Target, an EfeO-type cupredoxin-like domain-containing protein from Alphaproteobacteria: MEDRPVKTLASMLALTATLVTAQGAMAQAAEPTVVMSSMSYGKIPSGLKVGDTVTWINRDSVPHTVTARDHSFDLRVAPGQTVKMPLRKAGVFPFFCTYHTMMRGTLTVAPQ

Starting design, an 89-residue minibinder: DFYERLLRFLHRKKREVEREIEKLDKESERAKELRKILLLVSKLIYLADDYDKFESREDFLRKYRRIKRNFFKKNKDSKVIQEAKKALQ

Structure prediction before any mutation:
């Protein structure tokens, strides 16, 4: 069995590389983000659950808000600011900017 | 007061642009161009709300005019934006 030590070492290296790659991929998928630019909300993340945190980034040179129509959340995001919003309640939440009411989106949050 | 009158003018223009955007398909080229104008007007409002950070009215007006000039230069090939130029003077 002269080949077992070499095959075993190559198999251990491949397993280690696979594990590192899998862990890296899982970490990259962790943070739902909405970018505000050009007087619009960017892509609204899907698959949100209670306990997730949404990151809001304002790339416009003017302030925006993220204001739920039922008032369950109301964030002001200054120019260039990033704000993190924990999701505490399941539901469907239409929202808008109070400064620019044509800016609208919907946040859908599943139970934990 | 000068800033009060300027802000009333800018807010009127903001509402006019918003009403026009609401009539359009949001993916249309006209709606996209009007959103650029809305961003300009909103930036000018934000600047004017902060007028007391300027040492003088002339310092404020220098920046106000520069923002407008740079915007119209950047968008020189847009007929929608160039037609709006006189309305924003």
């Amino acid at each position: 069995m002269e080949d077992r030590p070499v095959k075993t070492l190559a198999s251990m290296l491949a397993l280690t590389a696979t594990l590192v790659t899998a862990q890296g991929a899982m970490a990259q998928a962790a943070e739902p983000t909405v970018v505000m630019s050009s007087m619009s909300y960017g892509k609204i993340p899907s698959g949100l659950k209670v306990g997730d945190t949404v990151t809001w980034i304002n790339r416009d040179s003017v302030p925006h808000t993220v204001t739920a129509r039922d008032h369950s959340f109301d964030l002001r995001v200054a120019p260039g600011q990033t704000v993190k919003m924990p999701l505490r309640k399941a539901g469907v939440f239409p929202f808008f900017c109070t400064y620019h009411t044509m800016m609208r989106g919907t946040l859908t949050v599943a139970p934990q | 007061d000068f800033y009060e009158r300027l802000l009333r003018f800018l807010h009127r223009k903001k509402r006019e642009v918003e009403r026009e955007i609401e009539k359009l398909d949001k993916e249309s080229e006209r709606a996209k161009e009007l959103r650029k104008i809305l961003l300009l007007v909103s930036k000018l409002i934000y600047l004017a709300d902060d007028y007391d950070k300027f040492e003088s009215r002339e310092d404020f007006l220098r920046k106000y005019r520069r923002i407008k000039r740079n915007f119209f230069k950047k968008n020189k090939d847009s007929k929608v934006i160039q037609e709006a130029k006189k309305a924003l003077q």

The site lies mostly in the target's loops, where Met39, Val62, Pro63 and Met102 offer nonpolar surface alongside His100. A strand contributes Arg104. The binder's helix 1 meets target Tyr99, Met102 and Arg104, while helix 2 runs from the two methionines past Val62 to Pro79.

All structures and binding outcomes described here are computed, and none is measured. Each variant makes one substitution in the template, the best design so far.

## Variant 1: E18Q

Problem: Estimate whether E18Q improves, impairs or maintains predicted binding.

Solution: It likely improves binding and becomes the template. Like Glu18 before it, Gln18 in binder helix 1 only grazes the target loop from Tyr99 to Met102, but binder Leu38 gains a contact with target His100. A neutral amide may be easier than a charged carboxylate to shield from water against this loop.

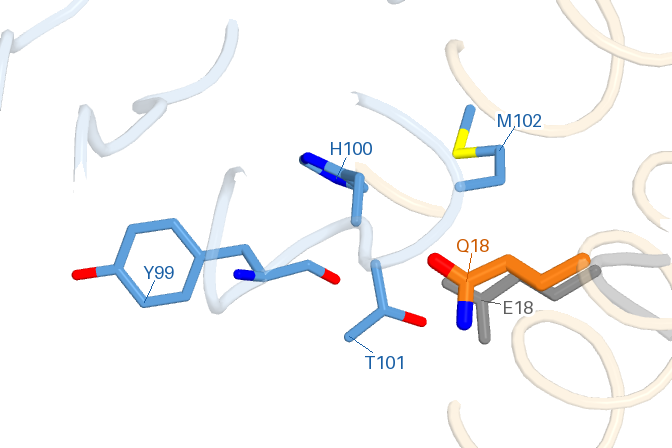
E18Q beside target Tyr99, His100, Thr101 and Met102, with the old side chain gray, the new one orange and target residues blue. Dashes in these pictures mark polar contacts in a single prediction; the text follows the consensus of the predictions, so the two can differ.

## Variant 2: K43T

Problem: Is K43T predicted to disrupt the binder's association with the target?

Solution: Yes, modelled association weakens, so the template stays. Lys43 in binder helix 2 rests against target Ser61 and Val62, which threonine hardly reaches. Binder Leu38 also loses its contact with target His100. The shorter side chain probably leaves this patch poorly covered.

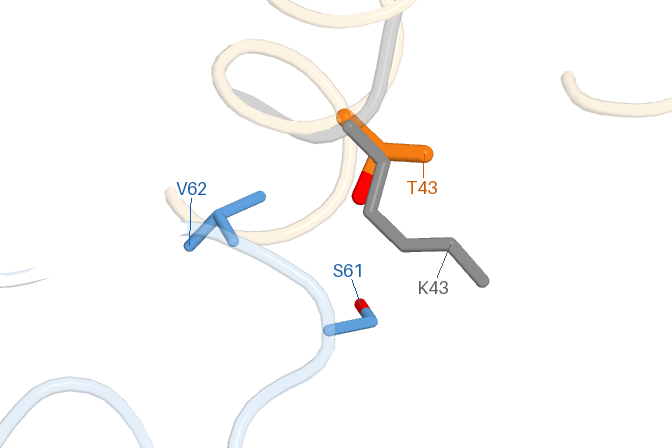
K43T beside target Ser61 and Val62.

## Variant 3: L39M

Problem: Would the L39M variant be expected to bind better or worse than the template?

Solution: Better, by prediction, and the template now carries E18Q/L39M. In binder helix 2, methionine meets the same target residues as leucine: Met39, Asp60 and Val62. Elsewhere, binder Gln18 settles against target His100 and Met102 and hydrogen-bonds to the Thr101 backbone, while binder Lys43 loses target Ser61. The flexible, unbranched methionine may let the binder seat itself more snugly.

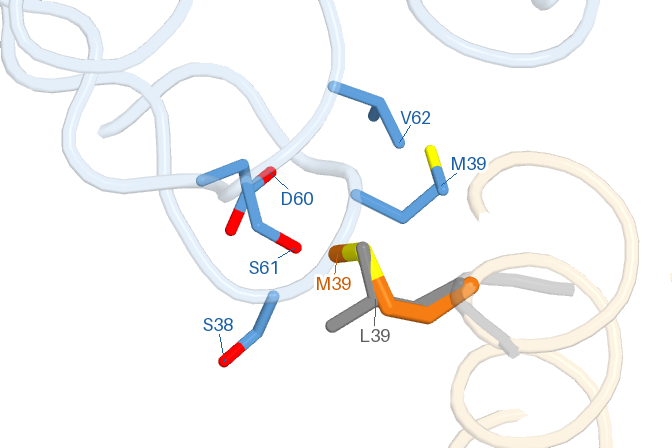
L39M among target Ser38, Met39, Asp60, Ser61 and Val62.

## Variant 4: K43L

Problem: True or false: K43L would cost the binder some of its predicted binding.

Solution: False; computed binding is about the same, and the template keeps Lys43. Both lysine and leucine lean on target Val62. Taken with the threonine result, this suggests that reaching Val62 with a hydrocarbon segment matters more than carrying a positive charge.

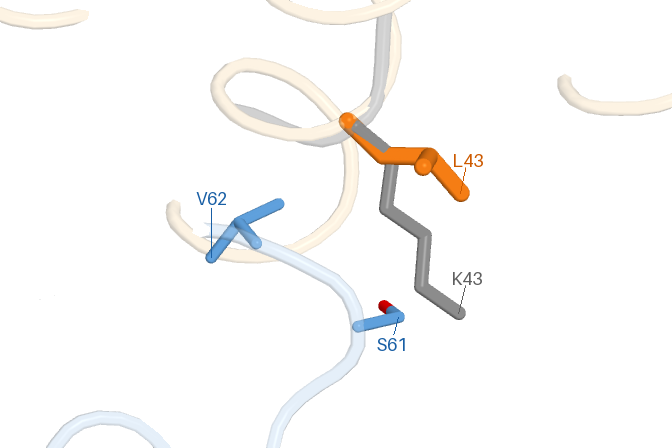
K43L beside target Ser61 and Val62.

## Variant 5: R35Y

Problem: Estimate whether R35Y improves, impairs or maintains modelled binding.

Solution: It is predicted to impair binding severely and is set aside. Arg35 in binder helix 2 lies against target Met39 and Met102, whereas the tyrosine variant cannot be placed reliably on the target. A rigid ring may be unable to follow the methionines as arginine's flexible chain does.

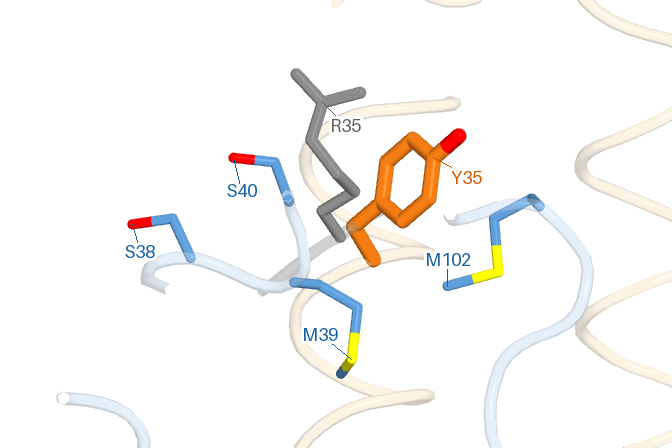
R35Y near target Ser38, Met39, Ser40 and Met102.

## Variant 6: S42T

Problem: Does S42T disrupt the modelled association with the target?

Solution: Yes, predicted association is far weaker, and Ser42 stays. This serine in binder helix 2 touches target Val62 and His100 and hydrogen-bonds to the histidine. With threonine, the arrangement of the complex becomes uncertain. Since threonine retains a hydroxyl, its extra methyl group is the likely problem, perhaps crowding a tight space.

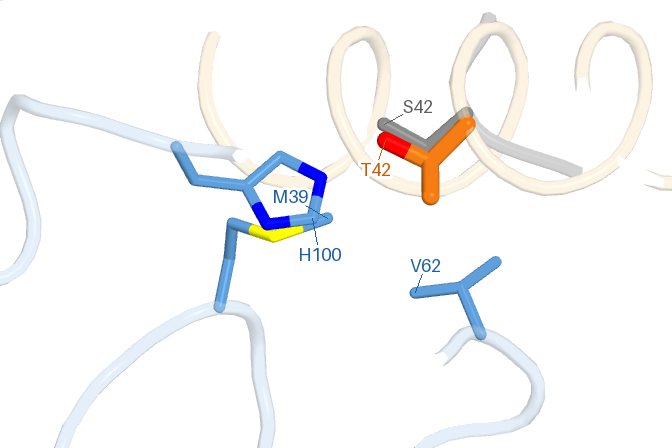
S42T laid onto the template's pose, with target Met39, Val62 and His100.

## Variant 7: H11E

Problem: Would the H11E variant be predicted to bind better or worse than the template?

Solution: Neither; expected binding is about the same, and His11 stays. At this position in binder helix 1, neither histidine nor glutamate keeps a steady hold on the target, which probably explains why the added negative charge matters little.

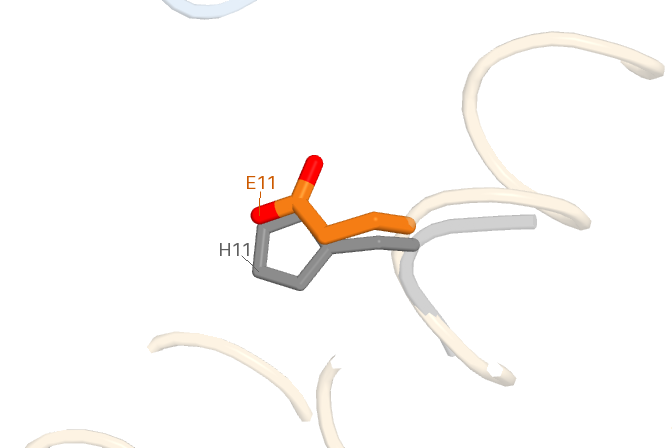
H11E, with no target residue close enough to be drawn.

## Variant 8: S42A

Problem: True or false: S42A would cost the binder some of its computed binding.

Solution: False; predicted binding is retained, and the template is unchanged. Alanine still touches target Val62 and His100 but cannot form serine's hydrogen bond. Binder Met39 picks up target Ser38, while binder Leu38 loses target His100. Set beside threonine, alanine suggests that small size matters more here than the hydrogen bond.

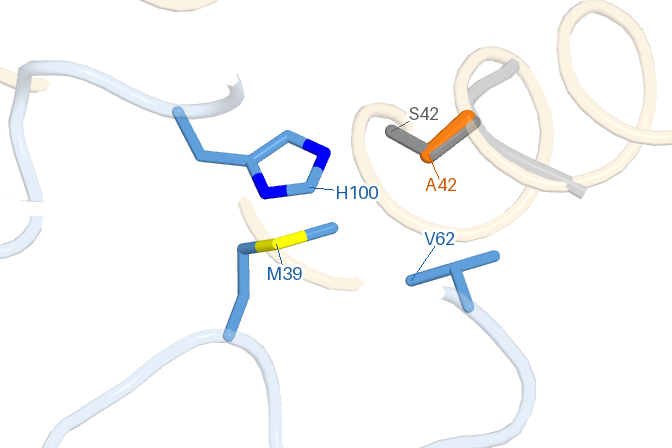
S42A beside target Met39, Val62 and His100.

## Variant 9: E27D

Problem: Estimate whether E27D improves, impairs or maintains predicted binding.

Solution: It likely maintains binding and is not carried forward. Position 27 sits in a binder loop, with no lasting target contact before or after. Aspartate keeps the charge and is one methylene shorter, a difference the interface probably does not feel.

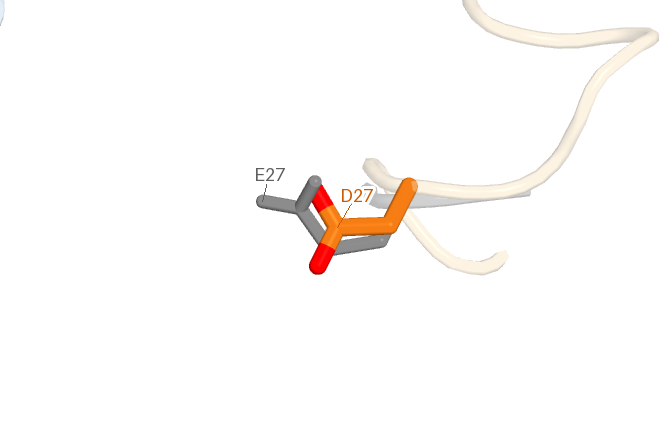
E27D, with no target residue near enough to appear.

## Variant 10: E22M

Problem: Is E22M expected to disrupt the binder's association with the target?

Solution: No, modelled association is essentially unaffected, and Glu22 stays. This glutamate in binder helix 1 rests on target Met102 and forms a salt bridge with target Arg104. Methionine keeps only the Met102 contact. The salt bridge may contribute little, as is common where water competes, or the more nonpolar side chain may offset its loss.

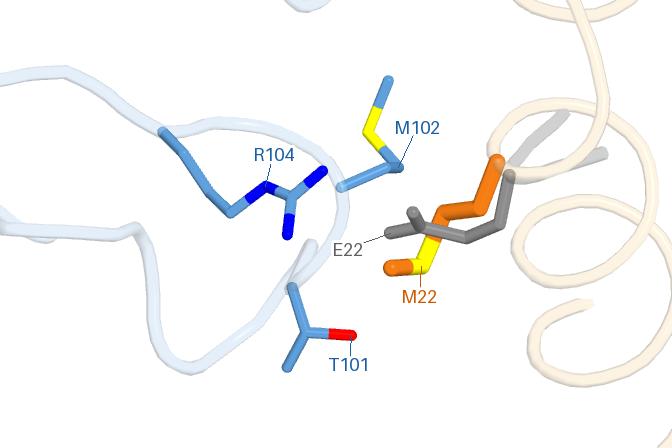
E22M beside target Thr101, Met102 and Arg104.

## Variant 11: L38F

Problem: Would the L38F variant be expected to bind better or worse than the template?

Solution: Far worse, by prediction, so Leu38 remains. From binder helix 2, leucine nestles against target Met39, His100 and Met102. Phenylalanine yields no dependable model of the complex. Both side chains are hydrophobic, so the size and flat shape of the ring are probably responsible.

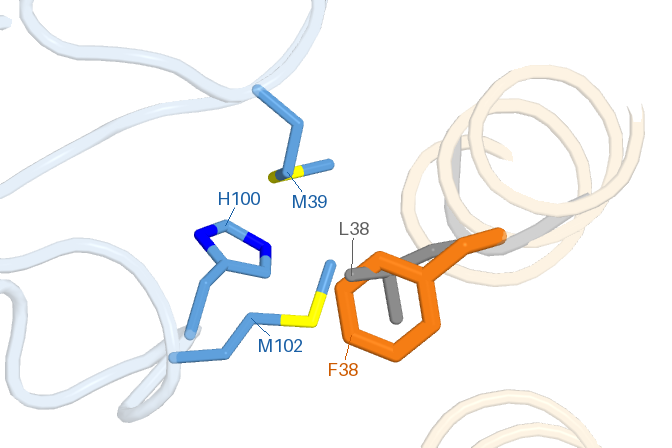
L38F among target Met39, His100 and Met102.

## Variant 12: R35H

Problem: True or false: R35H would cost the binder some of its modelled binding.

Solution: True, much of the predicted binding is lost, and Arg35 stays. Arginine covers target Met39 and Met102, but with histidine the binder's placement is unresolved. Histidine and tyrosine both put a stiff ring close to the backbone, which may fit poorly against these methionines.

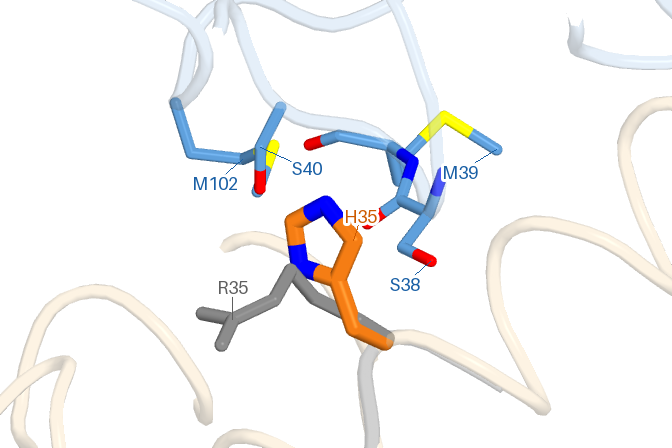
R35H laid onto the template's pose, with target Ser38, Met39, Ser40 and Met102.

## Variant 13: Q18E

Problem: Estimate whether Q18E improves, impairs or maintains computed binding.

Solution: It is expected to impair binding, so Gln18 stays. Glutamine's close fit against target His100 and Met102 and its hydrogen bond to the Thr101 backbone give way to glancing contacts along that loop. This reversal shows that glutamine still helps with L39M present, perhaps because its amide is neutral and can donate a hydrogen bond.

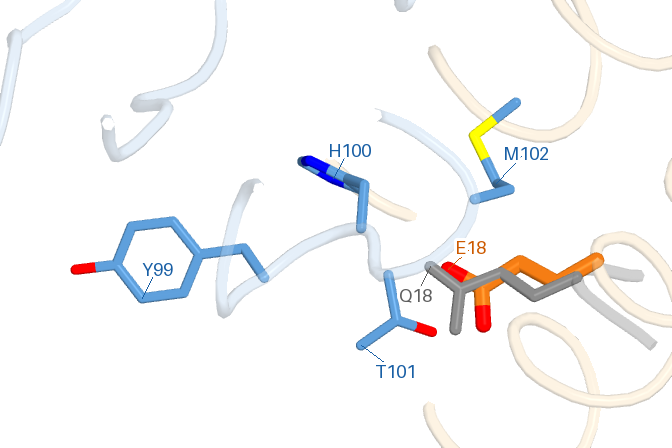
Q18E beside target Tyr99, His100, Thr101 and Met102.

## Variant 14: R35A

Problem: Does R35A disrupt the predicted association with the target?

Solution: Yes, computed association weakens, though less than with either ring, and the template stands. Alanine loses arginine's contacts with target Met39 and Met102, and binder Gln18 loses its hydrogen bond to target Thr101. Leaving this space empty seems less costly than filling it with an ill-fitting shape. All three replacements also remove arginine's charge, whose role is not isolated.

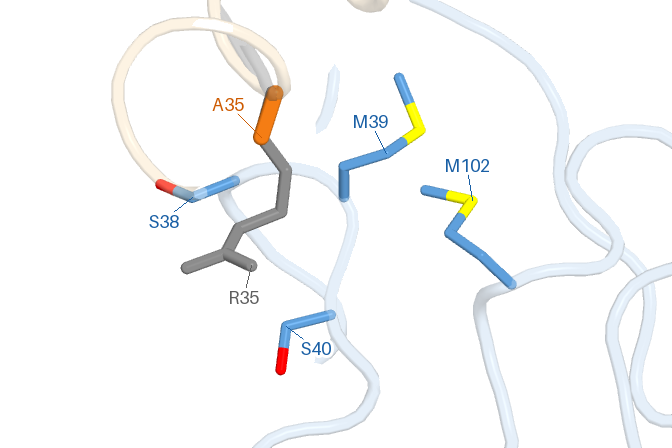
R35A near target Ser38, Met39, Ser40 and Met102.

## Variant 15: M39K

Problem: Would the binder's M39K variant be predicted to bind better or worse than the template?

Solution: It is predicted to bind far worse and is dropped. Binder Met39 lies across target Met39, Asp60 and Val62, while the lysine variant has no trustworthy placement. Although lysine could in principle pair with Asp60, burying its charge beside two nonpolar residues probably costs more than that pairing would return.

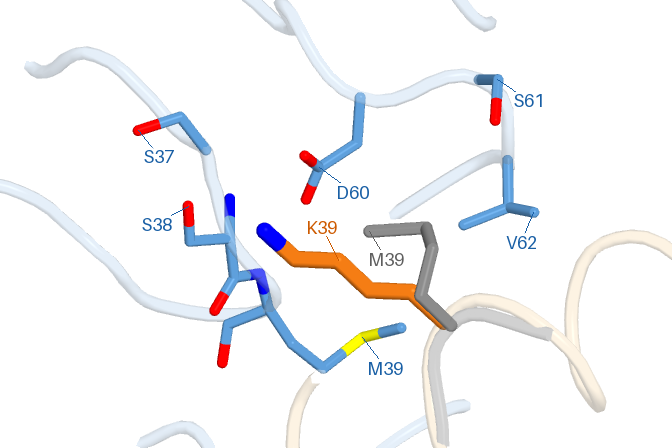
M39K laid onto the template's pose, with target Ser37 to Met39 and Asp60 to Val62.

## Variant 16: K14P

Problem: True or false: K14P would cost the binder some of its predicted binding.

Solution: True, modelled binding falls sharply, and Lys14 stays. This lysine in binder helix 1 hydrogen-bonds to the backbone of target Tyr99. With proline, no reliable complex emerges. Proline removes the lysine side chain and also tends to break helices, so the loss cannot be assigned to the hydrogen bond alone.

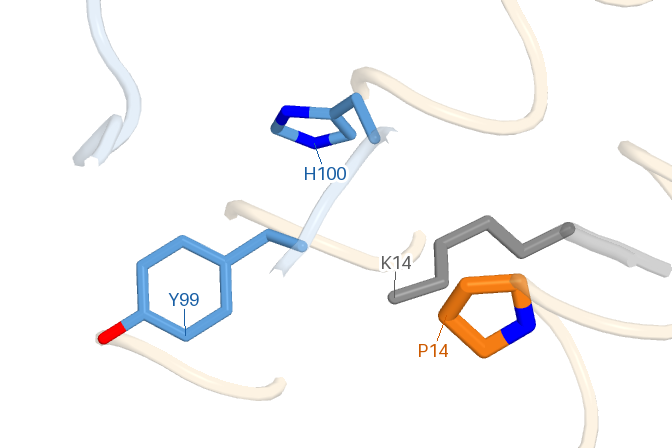
K14P beside target Tyr99 and His100.

## What the target wants

The best design is E18Q/L39M, predicted to bind far better than the start, with a confidently modelled interface.

Final sequence: DFYERLLRFLHRKKREVQREIEKLDKESERAKELRKILMLVSKLIYLADDYDKFESREDFLRKYRRIKRNFFKKNKDSKVIQEAKKALQ

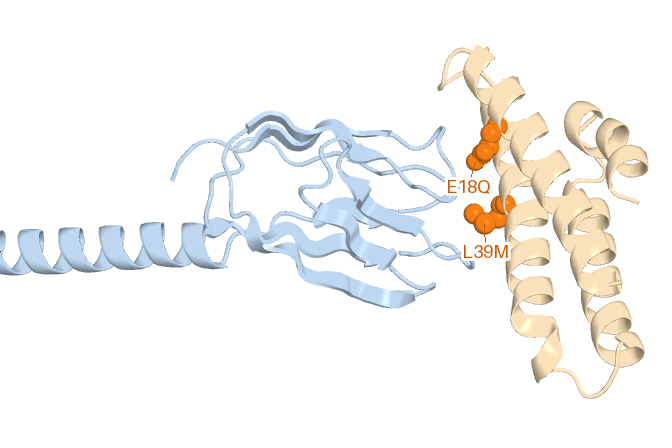
The whole final complex, with the target pale blue, the binder pale orange and the E18Q/L39M side chains as orange spheres.

The predictions favor a binder that fits closely over target Met39, Val62, His100 and Met102. On binder helix 2, that means a long, flexible arginine at 35, leucine at 38, methionine at 39, a small serine or alanine at 42, and a side chain at 43 that reaches target Val62, such as lysine or leucine. On helix 1, they favor neutral glutamine at 18 and keeping Lys14, both hydrogen-bonded to the target's backbone.

Binder Ile21 touches target Met102, and binder Tyr46 touches target Pro63 and Pro79, but their preferences are untested. Binder positions 11, 22 and 27 tolerate the substitutions tried.

In the binder, the predictions argue against rings at 35 or 38, alanine at 35, glutamate at 18, lysine at 39, threonine at 42 or 43, and proline at 14.